Side-chain replacements in a minibinder against a ketosteroid isomerase homolog

Target, a ketosteroid isomerase homolog from Actinomycetes: MTTHQPTHQPVRQSTHQRDDSQPAALSTAAEAHPAAFARAFNTGRGAVVDQLYEPGGLLVPRPGEPVTGAARARANQELLDLGLPIQVRPRHTYVAGDLALLIVDWVIEGTGPDGAPVHVAGTATDVARRGADGHWRYVIDNPFGTA

Starting minibinder, 79 residues: RRREFERLMRRYMREVERIHREEGTEAAKRAGLRYYRDMDRRGFENRDILSFASRNFPPYFIIIFPAYKVVKEEKRRRQ

Computed backbone of the complex, before any changes:
Amino acid sequence: MTTHQPTHQPVRQSTHQRDDSQPAALSTAAEAHPAAFARAFNTGRGAVVDQLYEPGGLLVPRPGEPVTGAARARANQELLDLGLPIQVRPRHTYVAGDLALLIVDWVIEGTGPDGAPVHVAGTATDVARRGADGHWRYVIDNPFGTA
Amino acid sequence: RRREFERLMRRYMREVERIHREEGTEAAKRAGLRYYRDMDRRGFENRDILSFASRNFPPYFIIIFPAYKVVKEEKRRRQ
């Protein structure tokens, strides 16, 4: 295994590490990809979240509205700006070679602006792909897949 | 009072959803702002509007969330 965490030994306080430079902790198991996404999302850092996608990976933030690249980053930033954590509960994972269909229940909830209780939930129908590095990334992130 | 709130919110959010399907995201955002202004003018509270929309219309909650910010700033400037 030559996955290279940079010659890691020192666990440091992140006094010199910026949000945008932090690597995401990707997974080598398809069924663990949703949890990896949740951890990235819960850092609150868009650059970390972006790493869970292939460069051309698609997000469908609303039915019928697929986005990639900068538009994808902006769509994720809208959810991140709520400042609330996501919780994921994988329902089914179907792996076929280097592709996986992920059916995942998720919720973003907590106390939002003006003290409003916020509860945004859905069932995602996602596709992930295992890259040459062994890590899984979204090809399609479709969080309201059953809508 | 509560029945009126829920009836209006469902009507408005269903319209946002329809407009999104038929005319796209920018049109849906403009409609969301019009509807949010109407709810505000009727005296409904932000926390009720946001909570109801997030729980009942999750894909479209984030479309109306910018309207909250616009209306909040408009009210601040009037003071």

The site comprises a target strand region from Pro113 to Ala121, a helix bearing Glu78, Leu79, Asp81 and Leu82, and loops bearing Arg62, Pro63, Glu65 and Phe144. Binder helix 3 follows the strand, helix 4 touches all three regions, and helices 1 and 2 reach target Arg62, Glu65 and Glu78. All structures and outcomes here are computed, not measured. Each design is made from the best one so far, the incumbent.

1. The H20Y and T25Y design is predicted to bind far less tightly than the incumbent. Binder His20 and Thr25 both hydrogen-bond to target Glu65, and neither tyrosine does. Tyr25 bonds instead to target Glu78, which loses its salt bridge to binder Lys29. The larger rings probably disrupt this polar network.

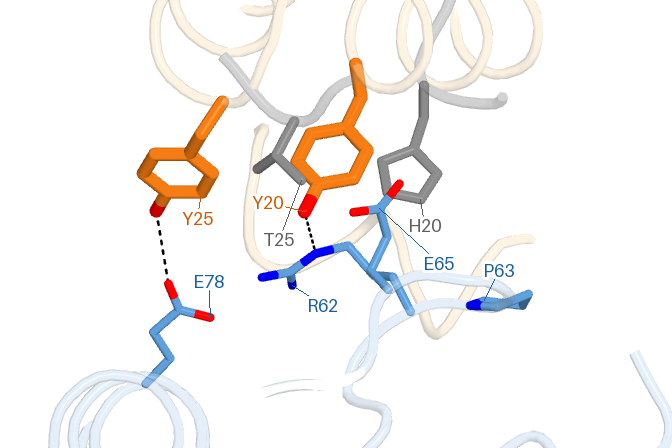
H20Y and T25Y, with old side chains gray, new ones orange, and target Arg62, Glu65 and Glu78 blue. Throughout, dashed lines are the polar contacts of just the one model drawn; some don't hold up in repeat predictions, and the text doesn't count them.

2. The predicted binding verdict on R47K with Y60N is that it worsens. Binder position 47 moves from target Ala116 to Pro117, while Asn60 trades the tyrosine's packing against target Arg62 for a hydrogen bond. Binder Leu50 and Ser51 lose their hold on the strand, suggesting that helix 3 sits less well.

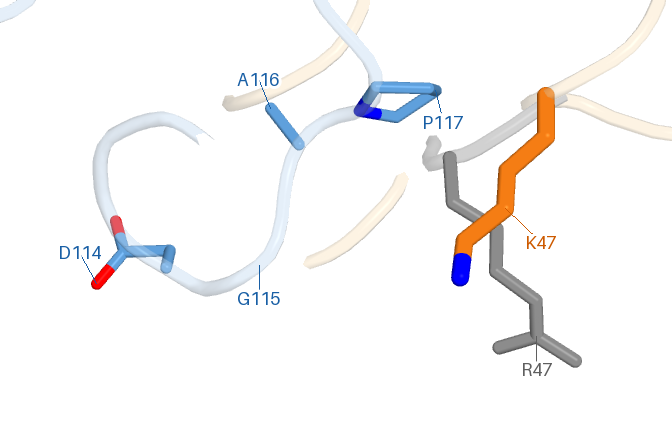
R47K near target Ala116 and Pro117.

3. For the R55Y design, the modelled interface binds better, and it becomes the incumbent. Both residues lie against target His119 and share a backbone-to-backbone hydrogen bond with it, so the contacts do not explain the gain.

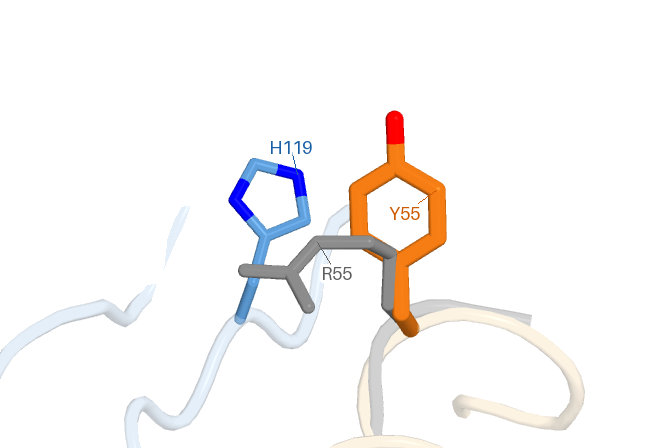
R55Y beside target His119.

4. Carrying N46L and Y55R, the predicted complex appears less stable than the incumbent. Leucine cannot make binder Asn46's side-chain hydrogen bond to target Asp114 and only grazes that residue. Arg55 keeps the contacts with target His119 but undoes the previous replacement, so either change could be responsible.

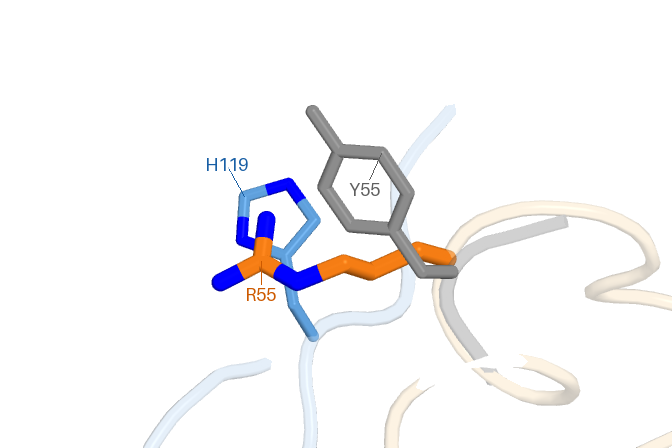
Y55R beside target His119.

5. With P59E, predicted binding gets worse. Binder Pro59 rests against target Arg62, Pro63 and Phe144. Glutamate keeps the latter two but loses the arginine, despite their opposite charges. A compact, rigid ring may suit this largely nonpolar spot better than a flexible acid.

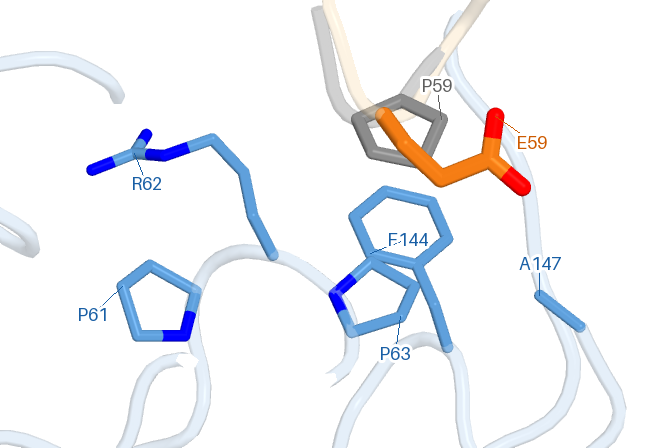
P59E among target Arg62, Pro63 and Phe144.

6. Built from the incumbent, the I62M and I63V design is the stronger predicted binder, and both replacements are carried forward. Binder Met62 meets target Glu78, Leu79 and Leu82 as isoleucine does, and binder Val63 still touches target Arg62. A subtly better fit is plausible, but neither replacement can be credited alone.

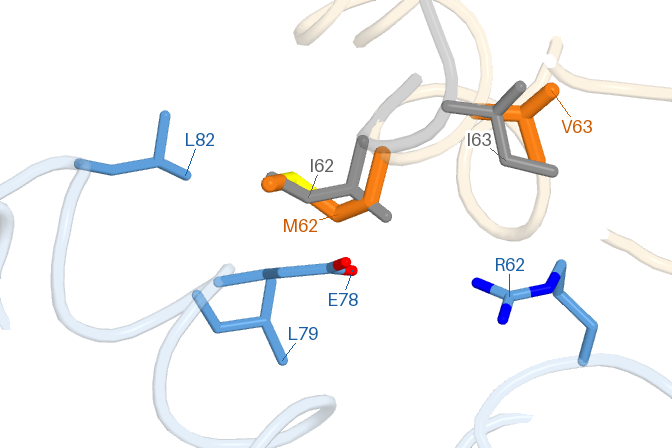
I62M and I63V with target Arg62, Glu78, Leu79 and Leu82.

7. The H20F and Y55R design is expected to bind far less tightly than the incumbent. Binder Phe20 lies against target Arg62 and Glu65 but lacks the ring nitrogens that let histidine hydrogen-bond to the glutamate. Binder Arg55 retains its contacts with target His119. As in design 1, the missing hydrogen bond is a likely cost.

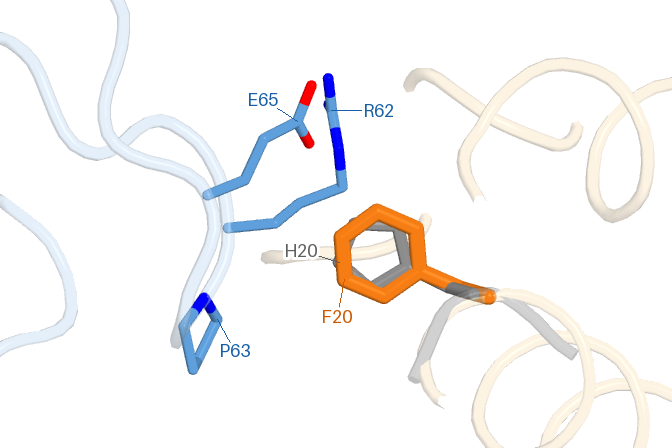
H20F near target Arg62, Pro63 and Glu65.

8. For T25D, the verdict is that computed binding holds steady, and the incumbent stays. Binder Asp25 gains a salt bridge to target Arg62, but brings a negative charge close to target Glu65, where threonine offers a hydrogen bond. Binder Lys29 also loses its bridge to target Glu78. Gains and losses seem to cancel.

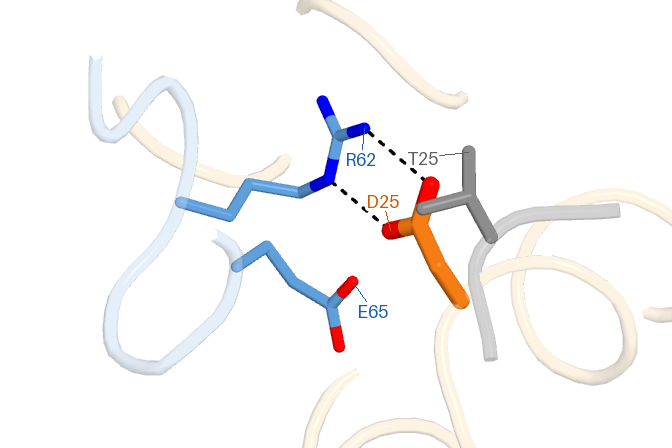
T25D with target Arg62 and Glu65.

9. For the Y55T and F61M design, the modelled interface binds far worse. Binder Thr55 keeps the backbone bond to target His119 but no longer lies against it. Binder Phe61 spans target Leu82, Val118 and Val120, whereas methionine only brushes Val120. That hydrophobic patch probably favors a broad ring, though both replacements remove packing.

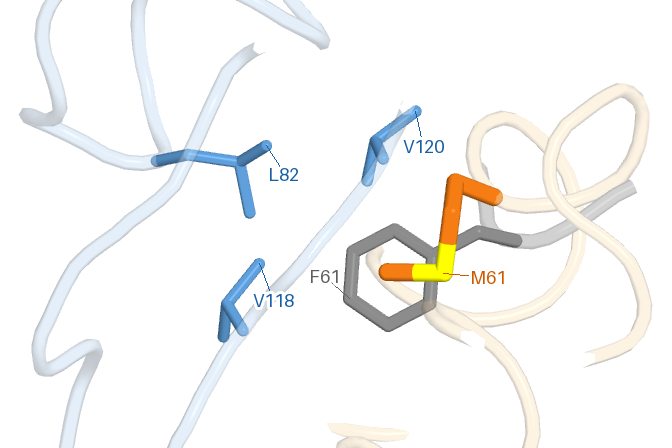
F61M with target Leu82, Val118 and Val120.

10. Carrying R47K and M62Y, the computed complex appears much less stable than the incumbent. Binder Lys47 still meets target Ala116, but binder Tyr62 leaves target Glu78, Leu79 and Leu82 for Arg62. Binder Lys29 loses its salt bridge and Asn46 its hydrogen bond. Tyrosine may be too bulky for the space against the target helix.

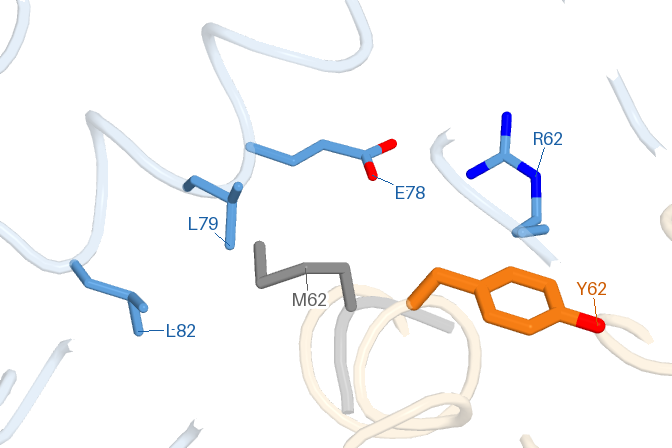
M62Y with target Arg62, Glu78, Leu79 and Leu82.

11. When it comes to Y55R alone, predicted binding stays about where it is, and Tyr55 is kept. Arginine preserves the packing and backbone bond with target His119. The tyrosine's advantage in design 3 therefore seems to depend on the surrounding sequence, and the large loss in design 7 points mainly to H20F.

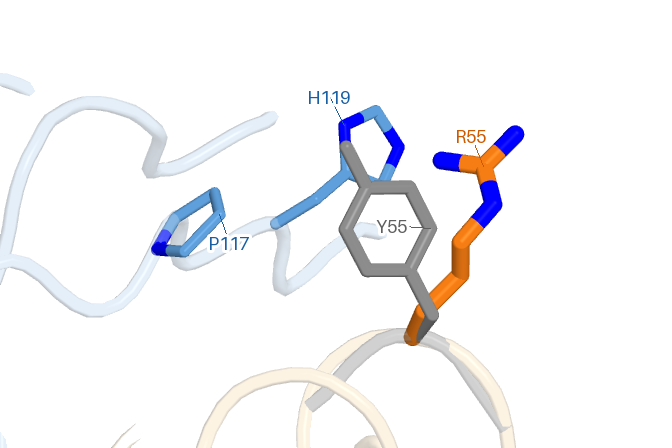
Y55R near target Pro117 and His119.

12. The S54H design, made from the incumbent, is by far the weaker predicted binder. Histidine keeps serine's hydrogen bond to the backbone of target His119 but loses touch with target Val118. Binder Asn46, Arg47 and Leu50 also lose contacts, suggesting that the larger side chain pushes helix 3 out of place.

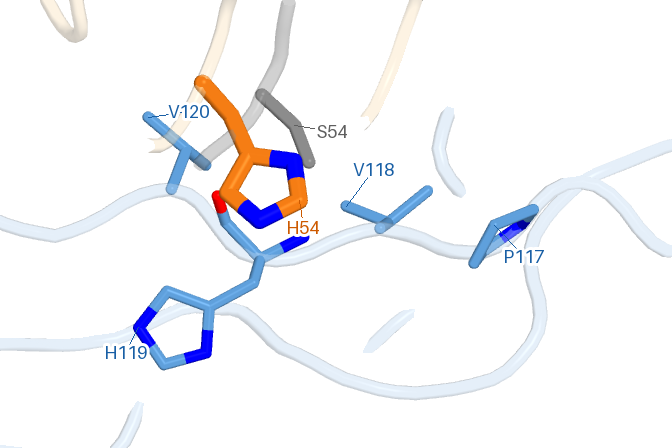
S54H along target Val118, His119 and Val120.

13. The N46P and M62I design is predicted to bind much less tightly than the incumbent. Binder Pro46 gives up asparagine's hydrogen bond to target Asp114 and makes no lasting contact. Binder Ile62 keeps target Glu78 and Leu79 but exchanges Leu82 for Arg62. Contacts shift along helix 3, which proline may distort, although the two effects are not separated.

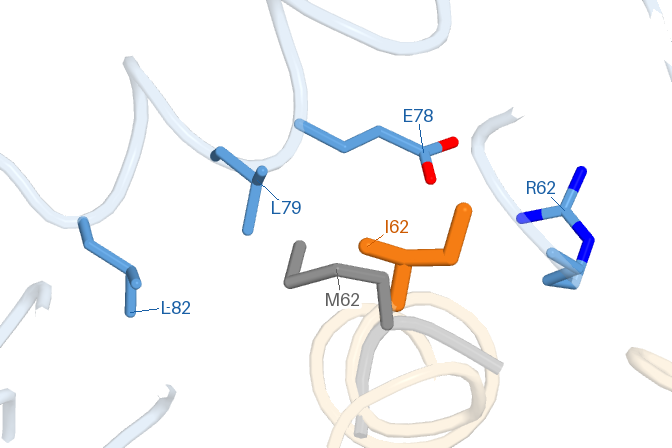
M62I with target Arg62, Glu78, Leu79 and Leu82.

14. The verdict on L50M is that modelled binding worsens sharply. Binder Leu50 sits against target Ala116, while methionine only skims Ala116 and Pro117. The bond from binder Asn46 to target Asp114 also disappears. Leucine's branched shape seems to matter here as well as its hydrophobicity.

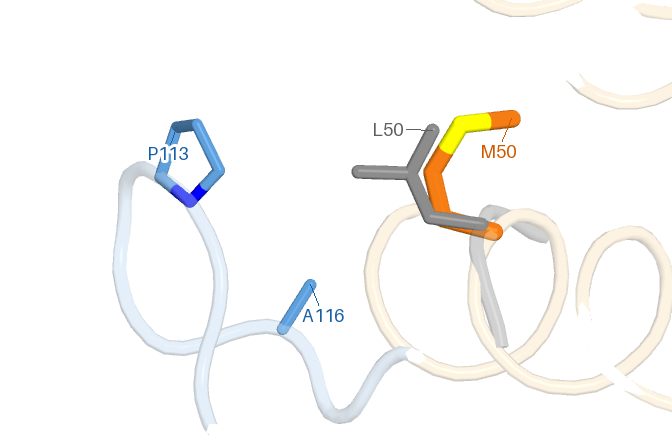
L50M near target Pro113 and Ala116.

15. For the D38Y and P59E design, the interface is expected to bind worse. Binder position 38 makes no lasting target contact with either side chain. Binder Glu59 keeps target Pro63 and Phe144 and adds Ala147. The result echoes design 5, so losing the proline is the likelier cause despite the added contact.

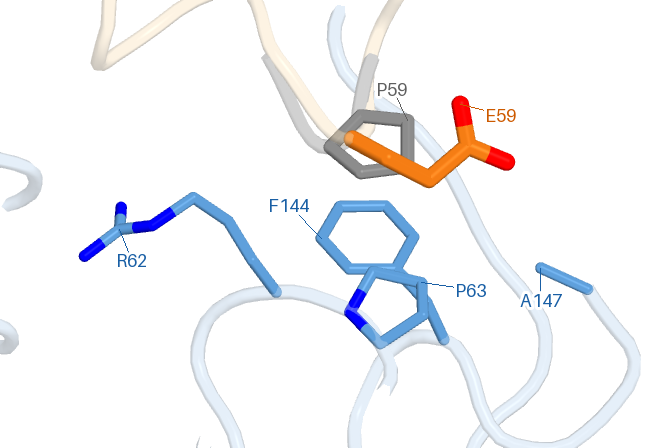
P59E with target Pro63, Phe144 and Ala147.

16. Carrying Y60R and F65I, the modelled complex appears far less stable than the incumbent. Binder Arg60 loses the tyrosine's contact with target Arg62, possibly through charge repulsion. Binder Ile65 keeps target Leu82 and gains Glu78 but no longer reaches Pro113, so it fails to link the target's helix and strand as phenylalanine does. Either loss could matter.

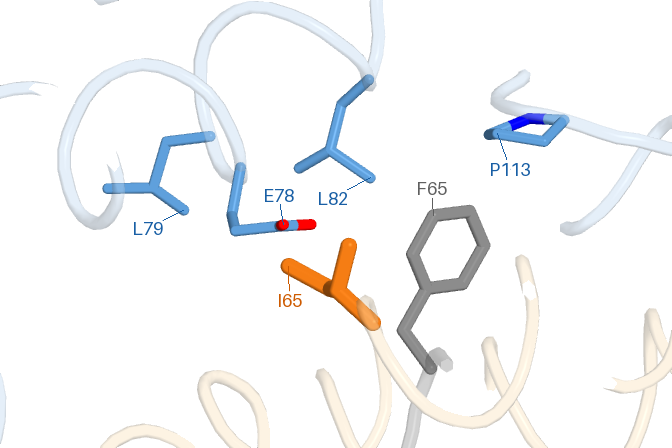
F65I with target Glu78, Leu82 and Pro113.

17. With M62I and P66E, predicted binding gets better, and this design becomes the incumbent. Binder Ile62 keeps target Glu78 and Leu79 but loses Leu82. Binder Glu66 replaces a proline with no lasting contact and sits near target Glu78, normally an unfavorable pairing. However, target Asp81 gains a salt bridge from binder Lys69 and packing from binder Phe65. Removing the proline may let helix 4 settle differently, though P66E is not tested alone.

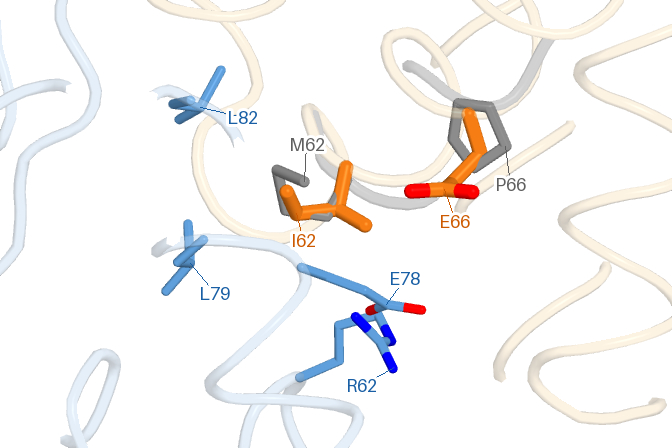
M62I and P66E with target Glu78, Leu79 and Leu82.

18. Built from the incumbent, the P58V design is a much weaker predicted binder. Valine keeps proline's contact with target Phe144 and adds Val120 and Ala121. However, binder Tyr55 loses its backbone bond to target His119, and binder Phe61 loses target Val118. Proline probably sets the backbone geometry that positions both neighbors.

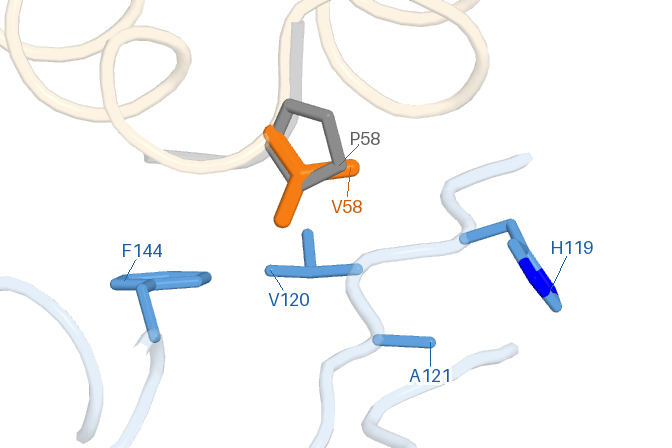
P58V with target His119, Val120, Ala121 and Phe144.

The best design overall is design 17: RRREFERLMRRYMREVERIHREEGTEAAKRAGLRYYRDMDRRGFENRDILSFASYNFPPYFIVIFEAYKVVKEEKRRRQ

It differs from the start by R55Y, I63V and P66E, with binder position 62 back at isoleucine. It is predicted to bind far better than the start, and its interface is modelled with confidence.

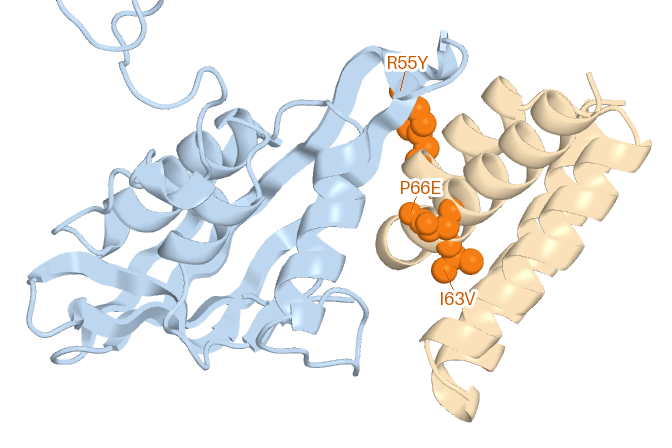
The final complex, with the target pale blue, the binder pale orange and side chains that differ from the start as orange spheres.

Along the target strand, the predictions favor a closely fitted helix 3. On the binder, that means Asn46 to hydrogen-bond with target Asp114, branched Leu50 against target Ala116, and small Ser54 beside target Val118. Binder position 55 supplies a backbone bond to target His119, with tyrosine matching or beating arginine.

In binder helix 4, they favor prolines at 58 and 59 near target Phe144, and isoleucine or methionine at 62 against the target helix. Aromatic rings at binder positions 60, 61 and 65 also appear useful, although this evidence, like that for 62, comes from paired replacements. The best design combines these with Val63, Glu66 and a salt bridge from Lys69 to target Asp81. At target Glu65, the preferred partner is a hydrogen-bonding histidine at binder position 20.

The predictions argue against phenylalanine or tyrosine at binder position 20, methionine at 50, large rings at 54 or 62, and glutamate at 59. They also disfavor added packing that comes at the expense of the backbone bond to the target strand.